Client: The site on CheW, a chemotaxis protein from a Thermotogota bacterium, mixes greasy side chains with charged ones. How does a nanobody cover the former without stranding the latter away from water?

The target sequence is MWIPQGWLHDTKEGILVNESVELLEFKIGKQSLAFDVDAVEMVIEAPETTVVPGAPDFVRGVINLRGRIVTVIDLAMILELDIGDREPDQVLVLKVDGEEYGIPVHGVDEVFTIETSDIETPVSRSEKYVNKVKGIIKREDRLILYLDVNKILNIGEKEG

The starting nanobody is EVQLVESGGGLVQPGGSLRLSCAASGFPIGSYDMAWFRQAPGKEREFVAESTSTGELAYGASVVGRFTMSRDDSKNTVYLQMNSLRAEDTAVYYCAADKDTDEVTPEYYWGQGTLVTVSS

The two are predicted to dock like this:
Amino acid sequence: MWIPQGWLHDTKEGILVNESVELLEFKIGKQSLAFDVDAVEMVIEAPETTVVPGAPDFVRGVINLRGRIVTVIDLAMILELDIGDREPDQVLVLKVDGEEYGIPVHGVDEVFTIETSDIETPVSRSEKYVNKVKGIIKREDRLILYLDVNKILNIGEKEG
Amino acid sequence: EVQLVESGGGLVQPGGSLRLSCAASGFPIGSYDMAWFRQAPGKEREFVAESTSTGELAYGASVVGRFTMSRDDSKNTVYLQMNSLRAEDTAVYYCAADKDTDEVTPEYYWGQGTLVTVSS
């Protein structure tokens, strides 16, 4: 009986050791967060948002981005973050499955690369972050919450 | 006659800086959305930065925090300050101005490009 090469390749060495991701770090209030850079189309200065009557509370409204209507999602509300007194002055424009979404933020850092082995599994007694957070990245002066864009936007997730 | 002429490209080591310039003639840049794009060998053209006619700034995710766009309307020139350069920033950089004569399909006036090479 011969064992397929794919079986041996599924060892911990073959699956996990060489993977890395590129992330864009940003802040909402004092909380450091990150998305996969591939989900972020651009970073813009925050334009005036038009309120949409009847939208869910986490929908801040819409903006006009060069003739396209882009829905603005209040990530601070979704994650229950304290934004303080200062309004967010930048917007991350996400593009997921052909749809654009705006995320107001207080600051954006540089893109960085990290090996997936350096991303810790979330360990939290608060179950809200576990479903929206893919991992935790430790820095000397802060923790970065690595977010799942699809779960944040509730795209492709069937949670009745 | 509309022309955009980029300059300031060259060879630089990783972690270094360059400042690109784009001198415009034939139109006043103050009334236009001005932009930088780049194209690496074998890749599609990628958005880098934009300064709208009203002064709002936008940056591509891969360059935000490292690149700064500015304009000097008195010299009819836009600039791209590139800091903390990485090998993946190697590309031909193009200056562009948004034409407003085609309402159906937006078009840009394009410069000829300036080559930036980031290598040890």

Consultant: The structures and binding effects here are plausible computed guesses, and none is measured. Numbering runs sequentially along each chain, without an antibody scheme.

Initially, binder L57 and Y59 in CDR2 pair backbone to backbone with target E45 and V43, while binder E50 forms a salt bridge with target R66. The framework contributes too, with F47 against target M42 and R86 bridging to target E110.

Client: What about S to G at position 31 with Y to W at position 59?

Consultant: That mutant is a better predicted binder, so both substitutions stay. Position 31 in CDR1 has no steady contact either way. W59 keeps the backbone bond to target V43 and adds packing against V43 and E45. Its broader ring is the likelier cause, though neither change is isolated.

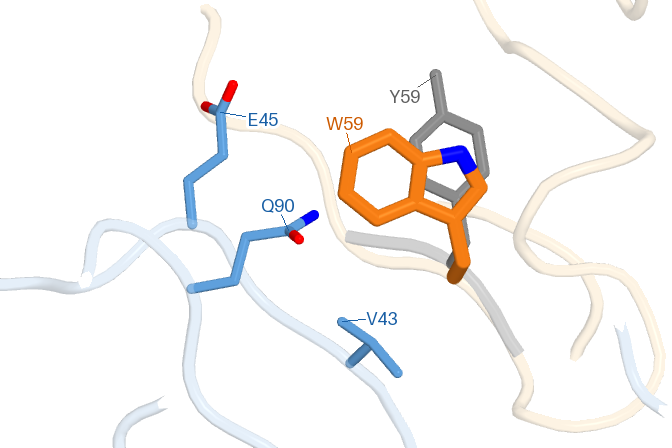
Y to W at position 59 beside target V43, E45 and Q90, with the old side chain gray, the new orange and the target blue. In every panel, a dashed line is a polar contact in that particular model; the description keeps to bonds found in a majority of the models.

Client: And E to R at position 56 with V to G at position 104?

Consultant: A predicted gain, and both carry forward. Binder E56 only grazes target E45, whereas R56 lies against E45 and P47 and hydrogen-bonds to the A46 backbone. A positive side chain plausibly suits that acidic neighbor. Position 104 in CDR3 makes no steady contact before or after.

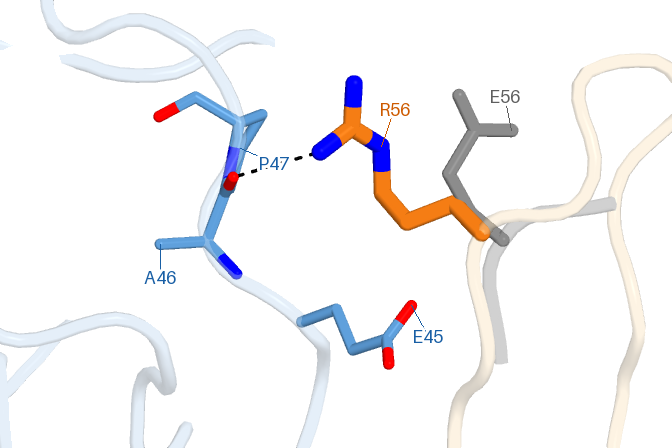
E to R at position 56, with target E45, A46 and P47.

Client: Suppose we combine D to T at position 33, G to L at 55, R to I at 56 and L to E at 57?

Consultant: It is predicted to bind far worse than the best design so far. Binder T33 gains contact with target R66, but I56 gives up the arginine's packing and hydrogen bond, and W59 leaves target V43. E57 also puts negative charge beside target E45, a likely penalty.

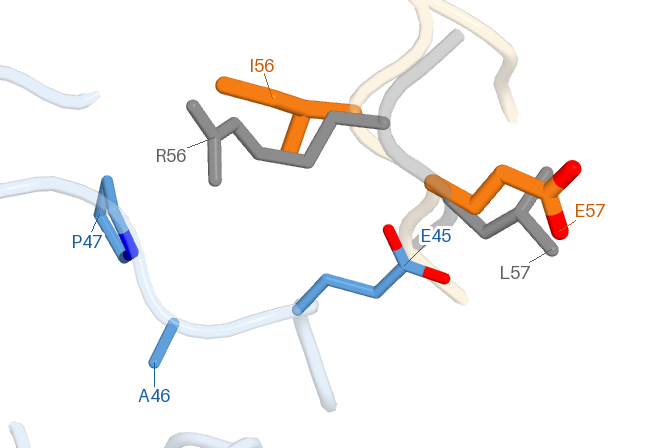
L to E at position 57 and R to I at 56, near target E45, A46 and P47.

Client: What of D to W at position 33, E to R at 50, R to M at 56 and A to P at 58?

Consultant: A large predicted loss. No reliable complex emerges, so explanations are tentative. Binder R50 would face target R66 with like charge, and proline could distort the stretch where A58 rests on target I44.

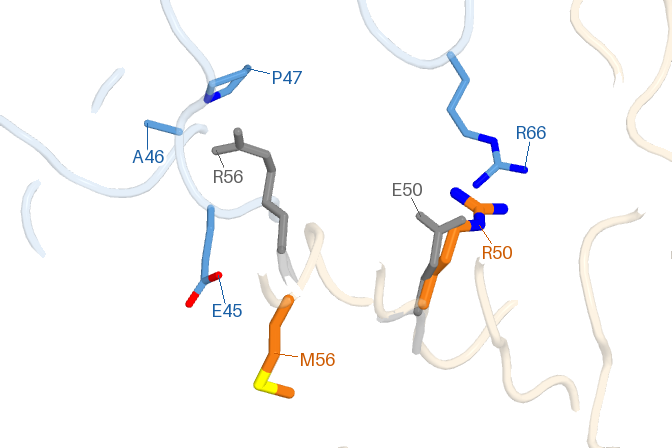
R to M at position 56 and E to R at 50, overlaid on the earlier pose with target E45, A46, P47 and R66.

Client: How about T to P at position 101 and E to G at 103?

Consultant: The pair is predicted to be neutral and is not kept. Neither CDR3 position holds the target steadily, before or after.

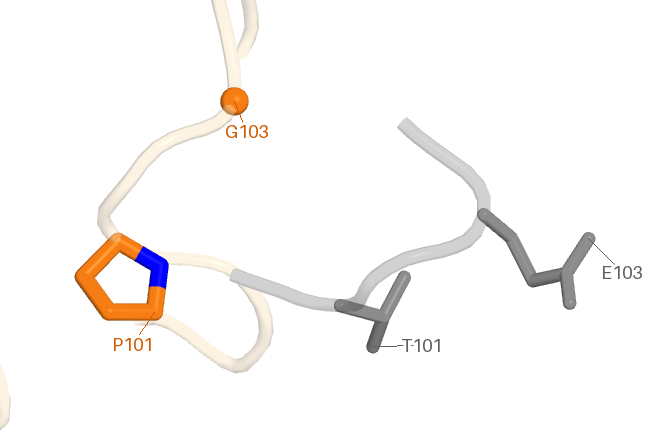
T to P at position 101 and E to G at 103, with the old binder overlaid on the new pose and no target residue close enough to draw.

Client: And D to G at position 100, E to G at 103, T to P at 105 and E to N at 107?

Consultant: This is predicted to bind better and becomes the best design so far. None of these positions had a steady contact. Now binder G103 pairs backbones with target G67, P105 brushes target R66, and D33 settles against that arginine. G103 made no such bond in the previous mutant, so the substitutions probably reshape the loop together.

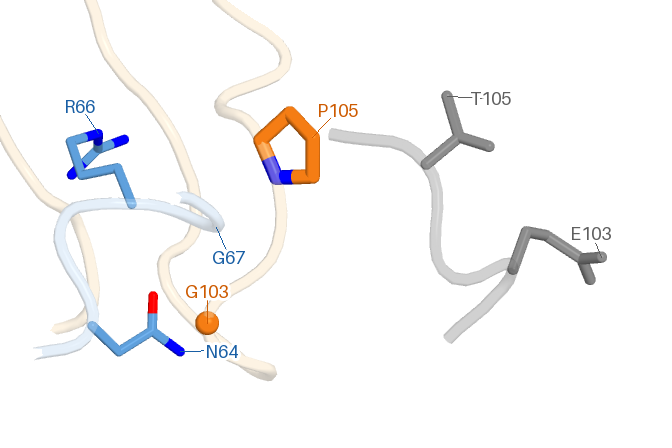
E to G at position 103 and T to P at 105 near target N64, R66 and G67, with the old binder overlaid on the new pose.

Client: What follows from D to K at position 33, E to D at 50, P to L at 105 and P to R at 106?

Consultant: A much poorer predicted binder. D50 still bridges to target R66, but K33 replaces a salt bridge with like charge. Binder positions 105 and 106 lose contact with that arginine, as does D98, and the G103 bond disappears. The pocket around the charge seems to come apart.

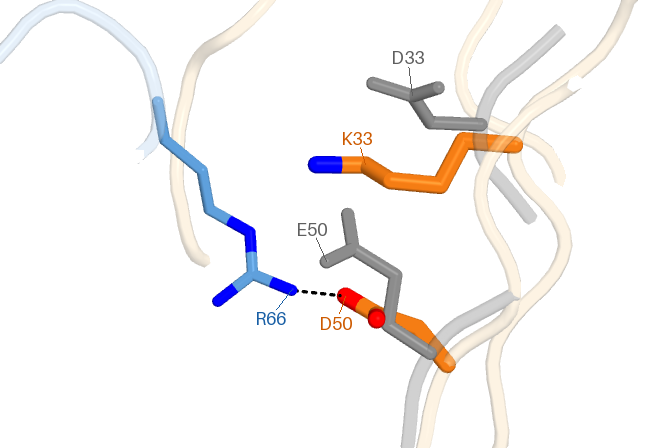
D to K at position 33 and E to D at 50, around target R66.

Client: Consider L to Q at position 57 with W to D at 59.

Consultant: That is predicted to be strongly deleterious. Backbone pairing survives, but Q57 loses another hydrogen bond to target E45, and D59 covers neither V43 nor E45. A short acid is probably ill suited between a greasy residue and another acid.

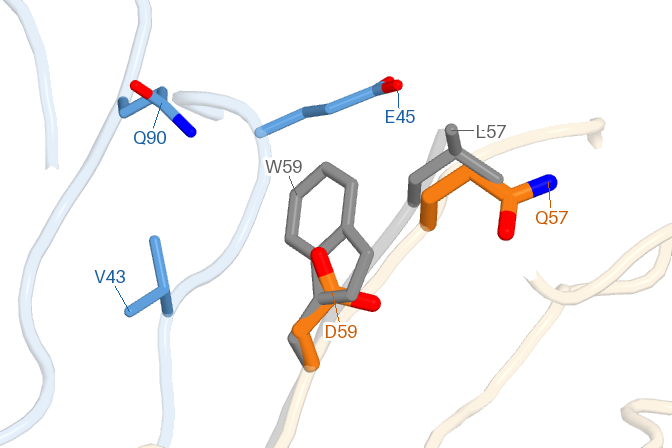
L to Q at position 57 and W to D at 59, beside target V43, E45 and Q90.

Client: What about R to K at position 56 and L to K at 57?

Consultant: Predicted binding is about unchanged, so neither is adopted. K56 trades packing for a hydrogen bond to the target A46 backbone, while K57 preserves leucine's contacts with E45. Binder A61 gains a backbone bond to target E41, perhaps offsetting lost contacts from D33 and D98 to target R66.

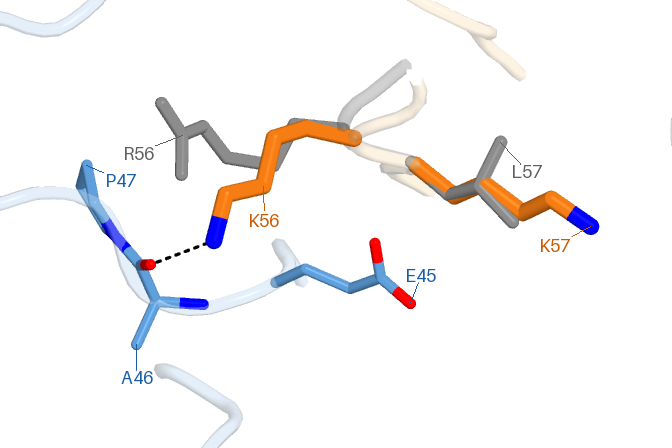
L to K at position 57 and R to K at 56, with target E45, A46 and P47.

Client: And R to W at position 56 with W to V at 59?

Consultant: The predicted loss is large. W56 lies across target E45, A46 and P47, but V59 keeps only its backbone bond, and binder L57 loses a hydrogen bond to E45. A ring at 56 apparently cannot replace both the charge there and the ring at 59.

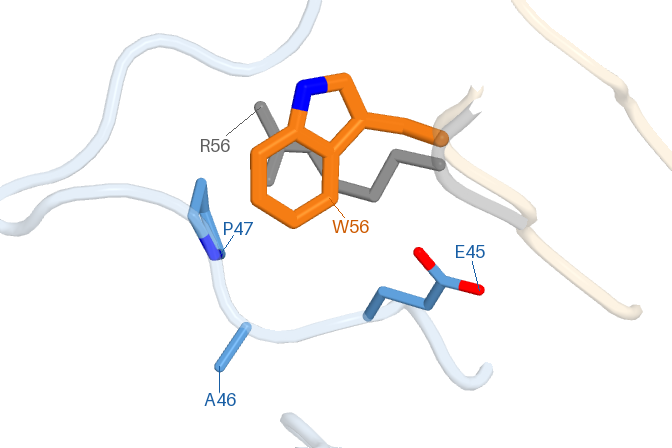
R to W at position 56, against target E45, A46 and P47.

Client: What happens with D to L at position 33 and W to P at 59?

Consultant: It is predicted to bind much worse, with no trustworthy placement. Leucine cannot form a salt bridge with target R66, and proline lacks the amide hydrogen used in strand pairing, which could undo the link to target V43.

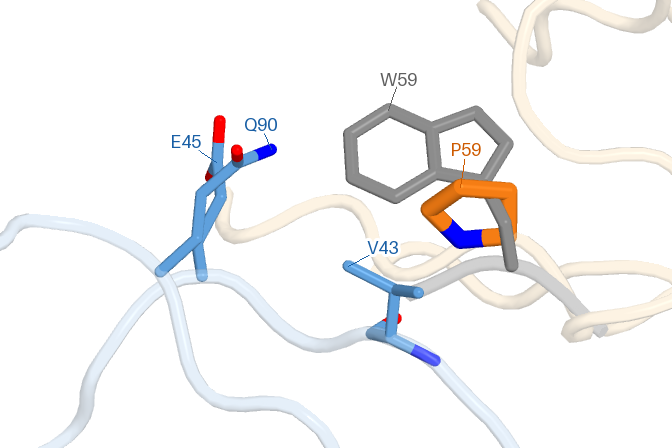
W to P at position 59, overlaid on the earlier pose with target V43, E45 and Q90.

Client: How does E to Y at position 50 fare with Y to F at 108?

Consultant: It is a poorer predicted binder. Y50 offers target R66 a hydrogen bond in place of a salt bridge, and F108 loses a faint contact there. New backbone bonds from binder T101 and G104 to that arginine apparently fail to compensate.

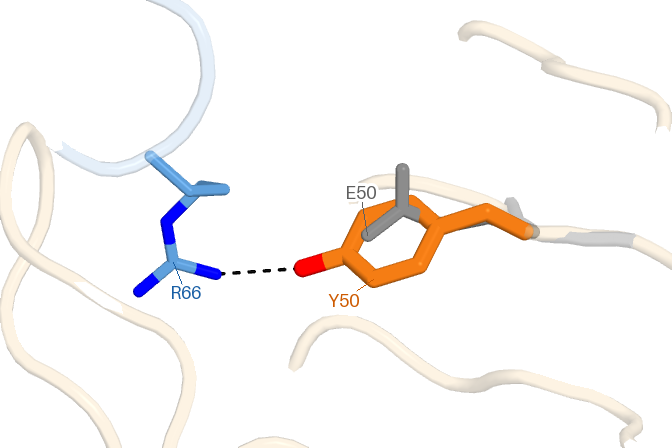
E to Y at position 50, beside target R66.

Client: Take G to R at position 55, L to H at 57, W to M at 59 and P to Y at 106.

Consultant: Together they are predicted to be deleterious. R55 still only grazes target E45, and Y106 still rests on target R66. H57 and M59 keep backbone pairing but shed their packing, and binder G103 releases target G67, so the loss may be spread across both loops.

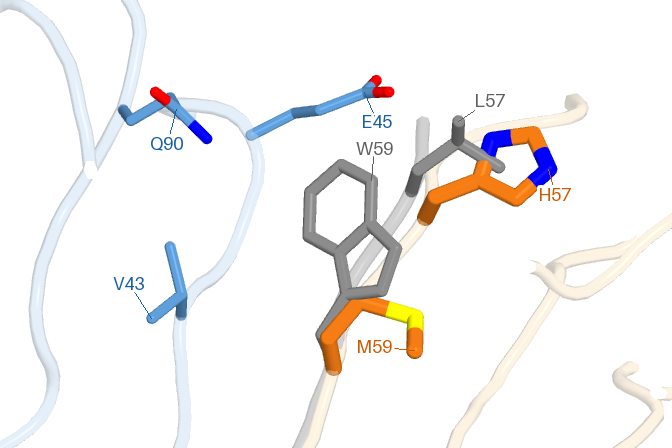
L to H at position 57 and W to M at 59, near target V43, E45 and Q90.

Client: What about E to I at position 50 and P to V at 105?

Consultant: A large predicted loss. I50 touches target R66 but cannot balance its charge. V105 makes no steady contact, and binder G103 and P106 lose theirs, suggesting that CDR3 also shifts.

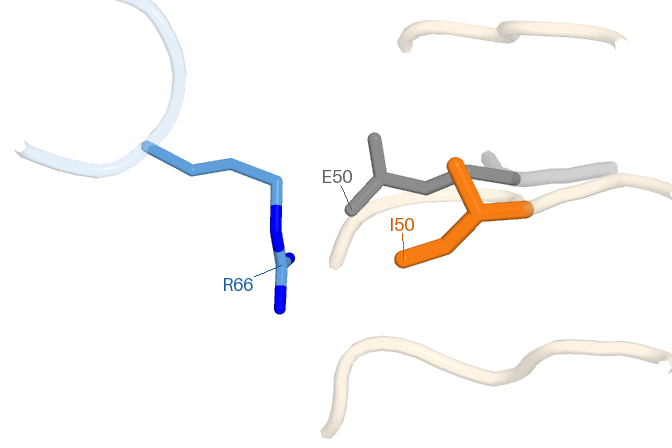
E to I at position 50, next to target R66.

Client: And D to H at position 33 with E to Y at 50?

Consultant: This mutant is predicted to bind worse. Both acids had salt bridges to target R66, and the replacement rings hardly reach it, which probably leaves its charge less well compensated.

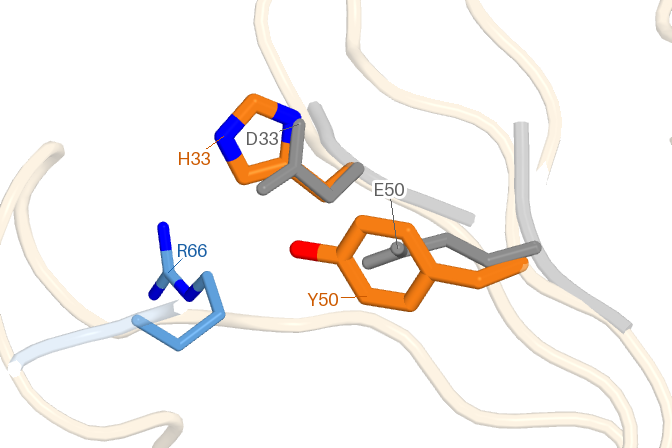
E to Y at position 50 and D to H at 33, around target R66.

Client: What comes of K to T at position 99 and G to S at 104?

Consultant: It is a far poorer predicted binder. The changed residues' own contacts don't explain it, since 99 has no steady ones and 104 still skims target R66 and G67. Binder G103 does lose its bond to G67, so the loop may need a shape that glycine at 104 permits.

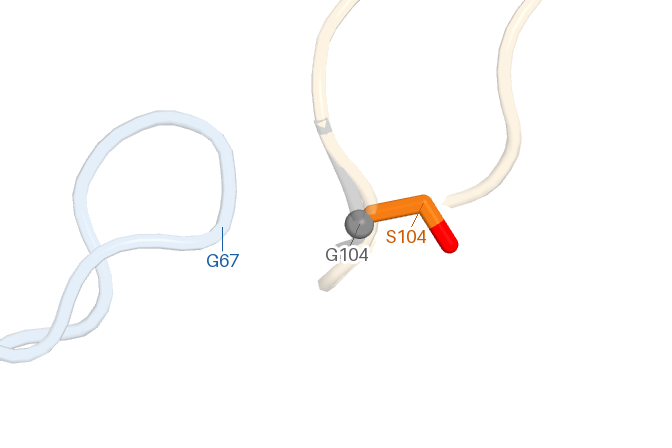
G to S at position 104, near target G67.

Client: Suppose R to S at position 56, L to Y at 57, W to S at 59 and D to W at 98?

Consultant: These are predicted to be highly deleterious. The serines give up packing along the target strand, Y57 loses its backbone pairing with target E45, and W98 forfeits a salt bridge to target R66. Both regions suffer, so no single substitution can be blamed.

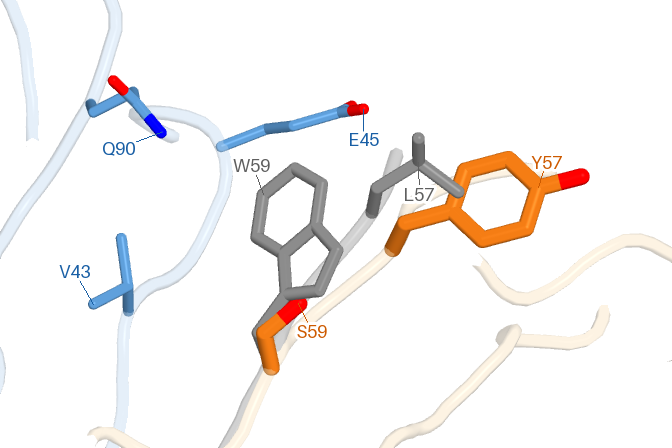
W to S at position 59 and L to Y at 57, beside target V43, E45 and Q90.

Client: And R to N at position 56 with W to P at 59?

Consultant: It is predicted to bind far worse, and its position on the target is uncertain. As with the earlier proline at 59, disrupted pairing with target V43 is plausible, though N56 also removes the long, charged side chain beside target E45.

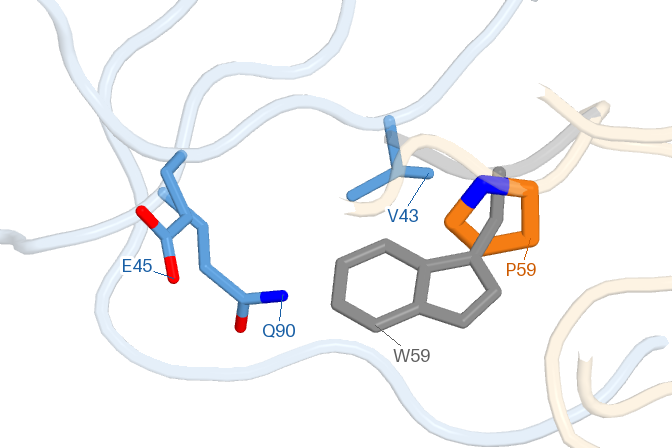
W to P at position 59, with target V43, E45 and Q90.

Client: Which design comes out best overall?

Consultant: The one carrying G31, R56, W59, G100, G103, G104, P105 and N107. It is a far better predicted binder than the start, with a confidently modelled interface.

Its sequence is EVQLVESGGGLVQPGGSLRLSCAASGFPIGGYDMAWFRQAPGKEREFVAESTSTGRLAWGASVVGRFTMSRDDSKNTVYLQMNSLRAEDTAVYYCAADKGTDGGPPNYYWGQGTLVTVSS

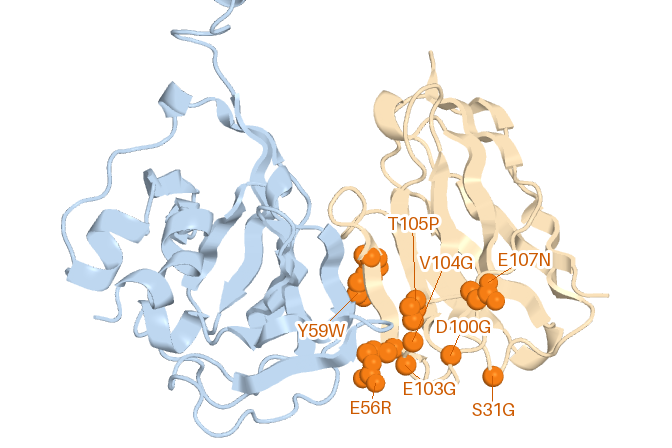
The final complex, with the target pale blue, the binder pale orange and side chains changed from the start as orange spheres.

Client: So what does this target want?

Consultant: The predictions favor backbone pairing from binder positions 57 and 59 to target E45 and V43, with tryptophan at 59 covering both side chains. They favor a long, positive residue at 56, and leucine at 57, although lysines at both are tolerated.

Around target R66, they favor acids at binder 33, 50 and 98, with a CDR3 whose G103 reaches target G67, supported by G104, P105 and P106. Framework contacts persist in the best design, including F47, A61 and V64 on greasy target residues, and binder R66 and R86 at target E110.

They disfavor proline in the paired strand, small residues at 59, acids beside target E45, and positive or uncharged replacements for the acids around target R66. Because the substitutions come in groups, each single-position preference remains an inference.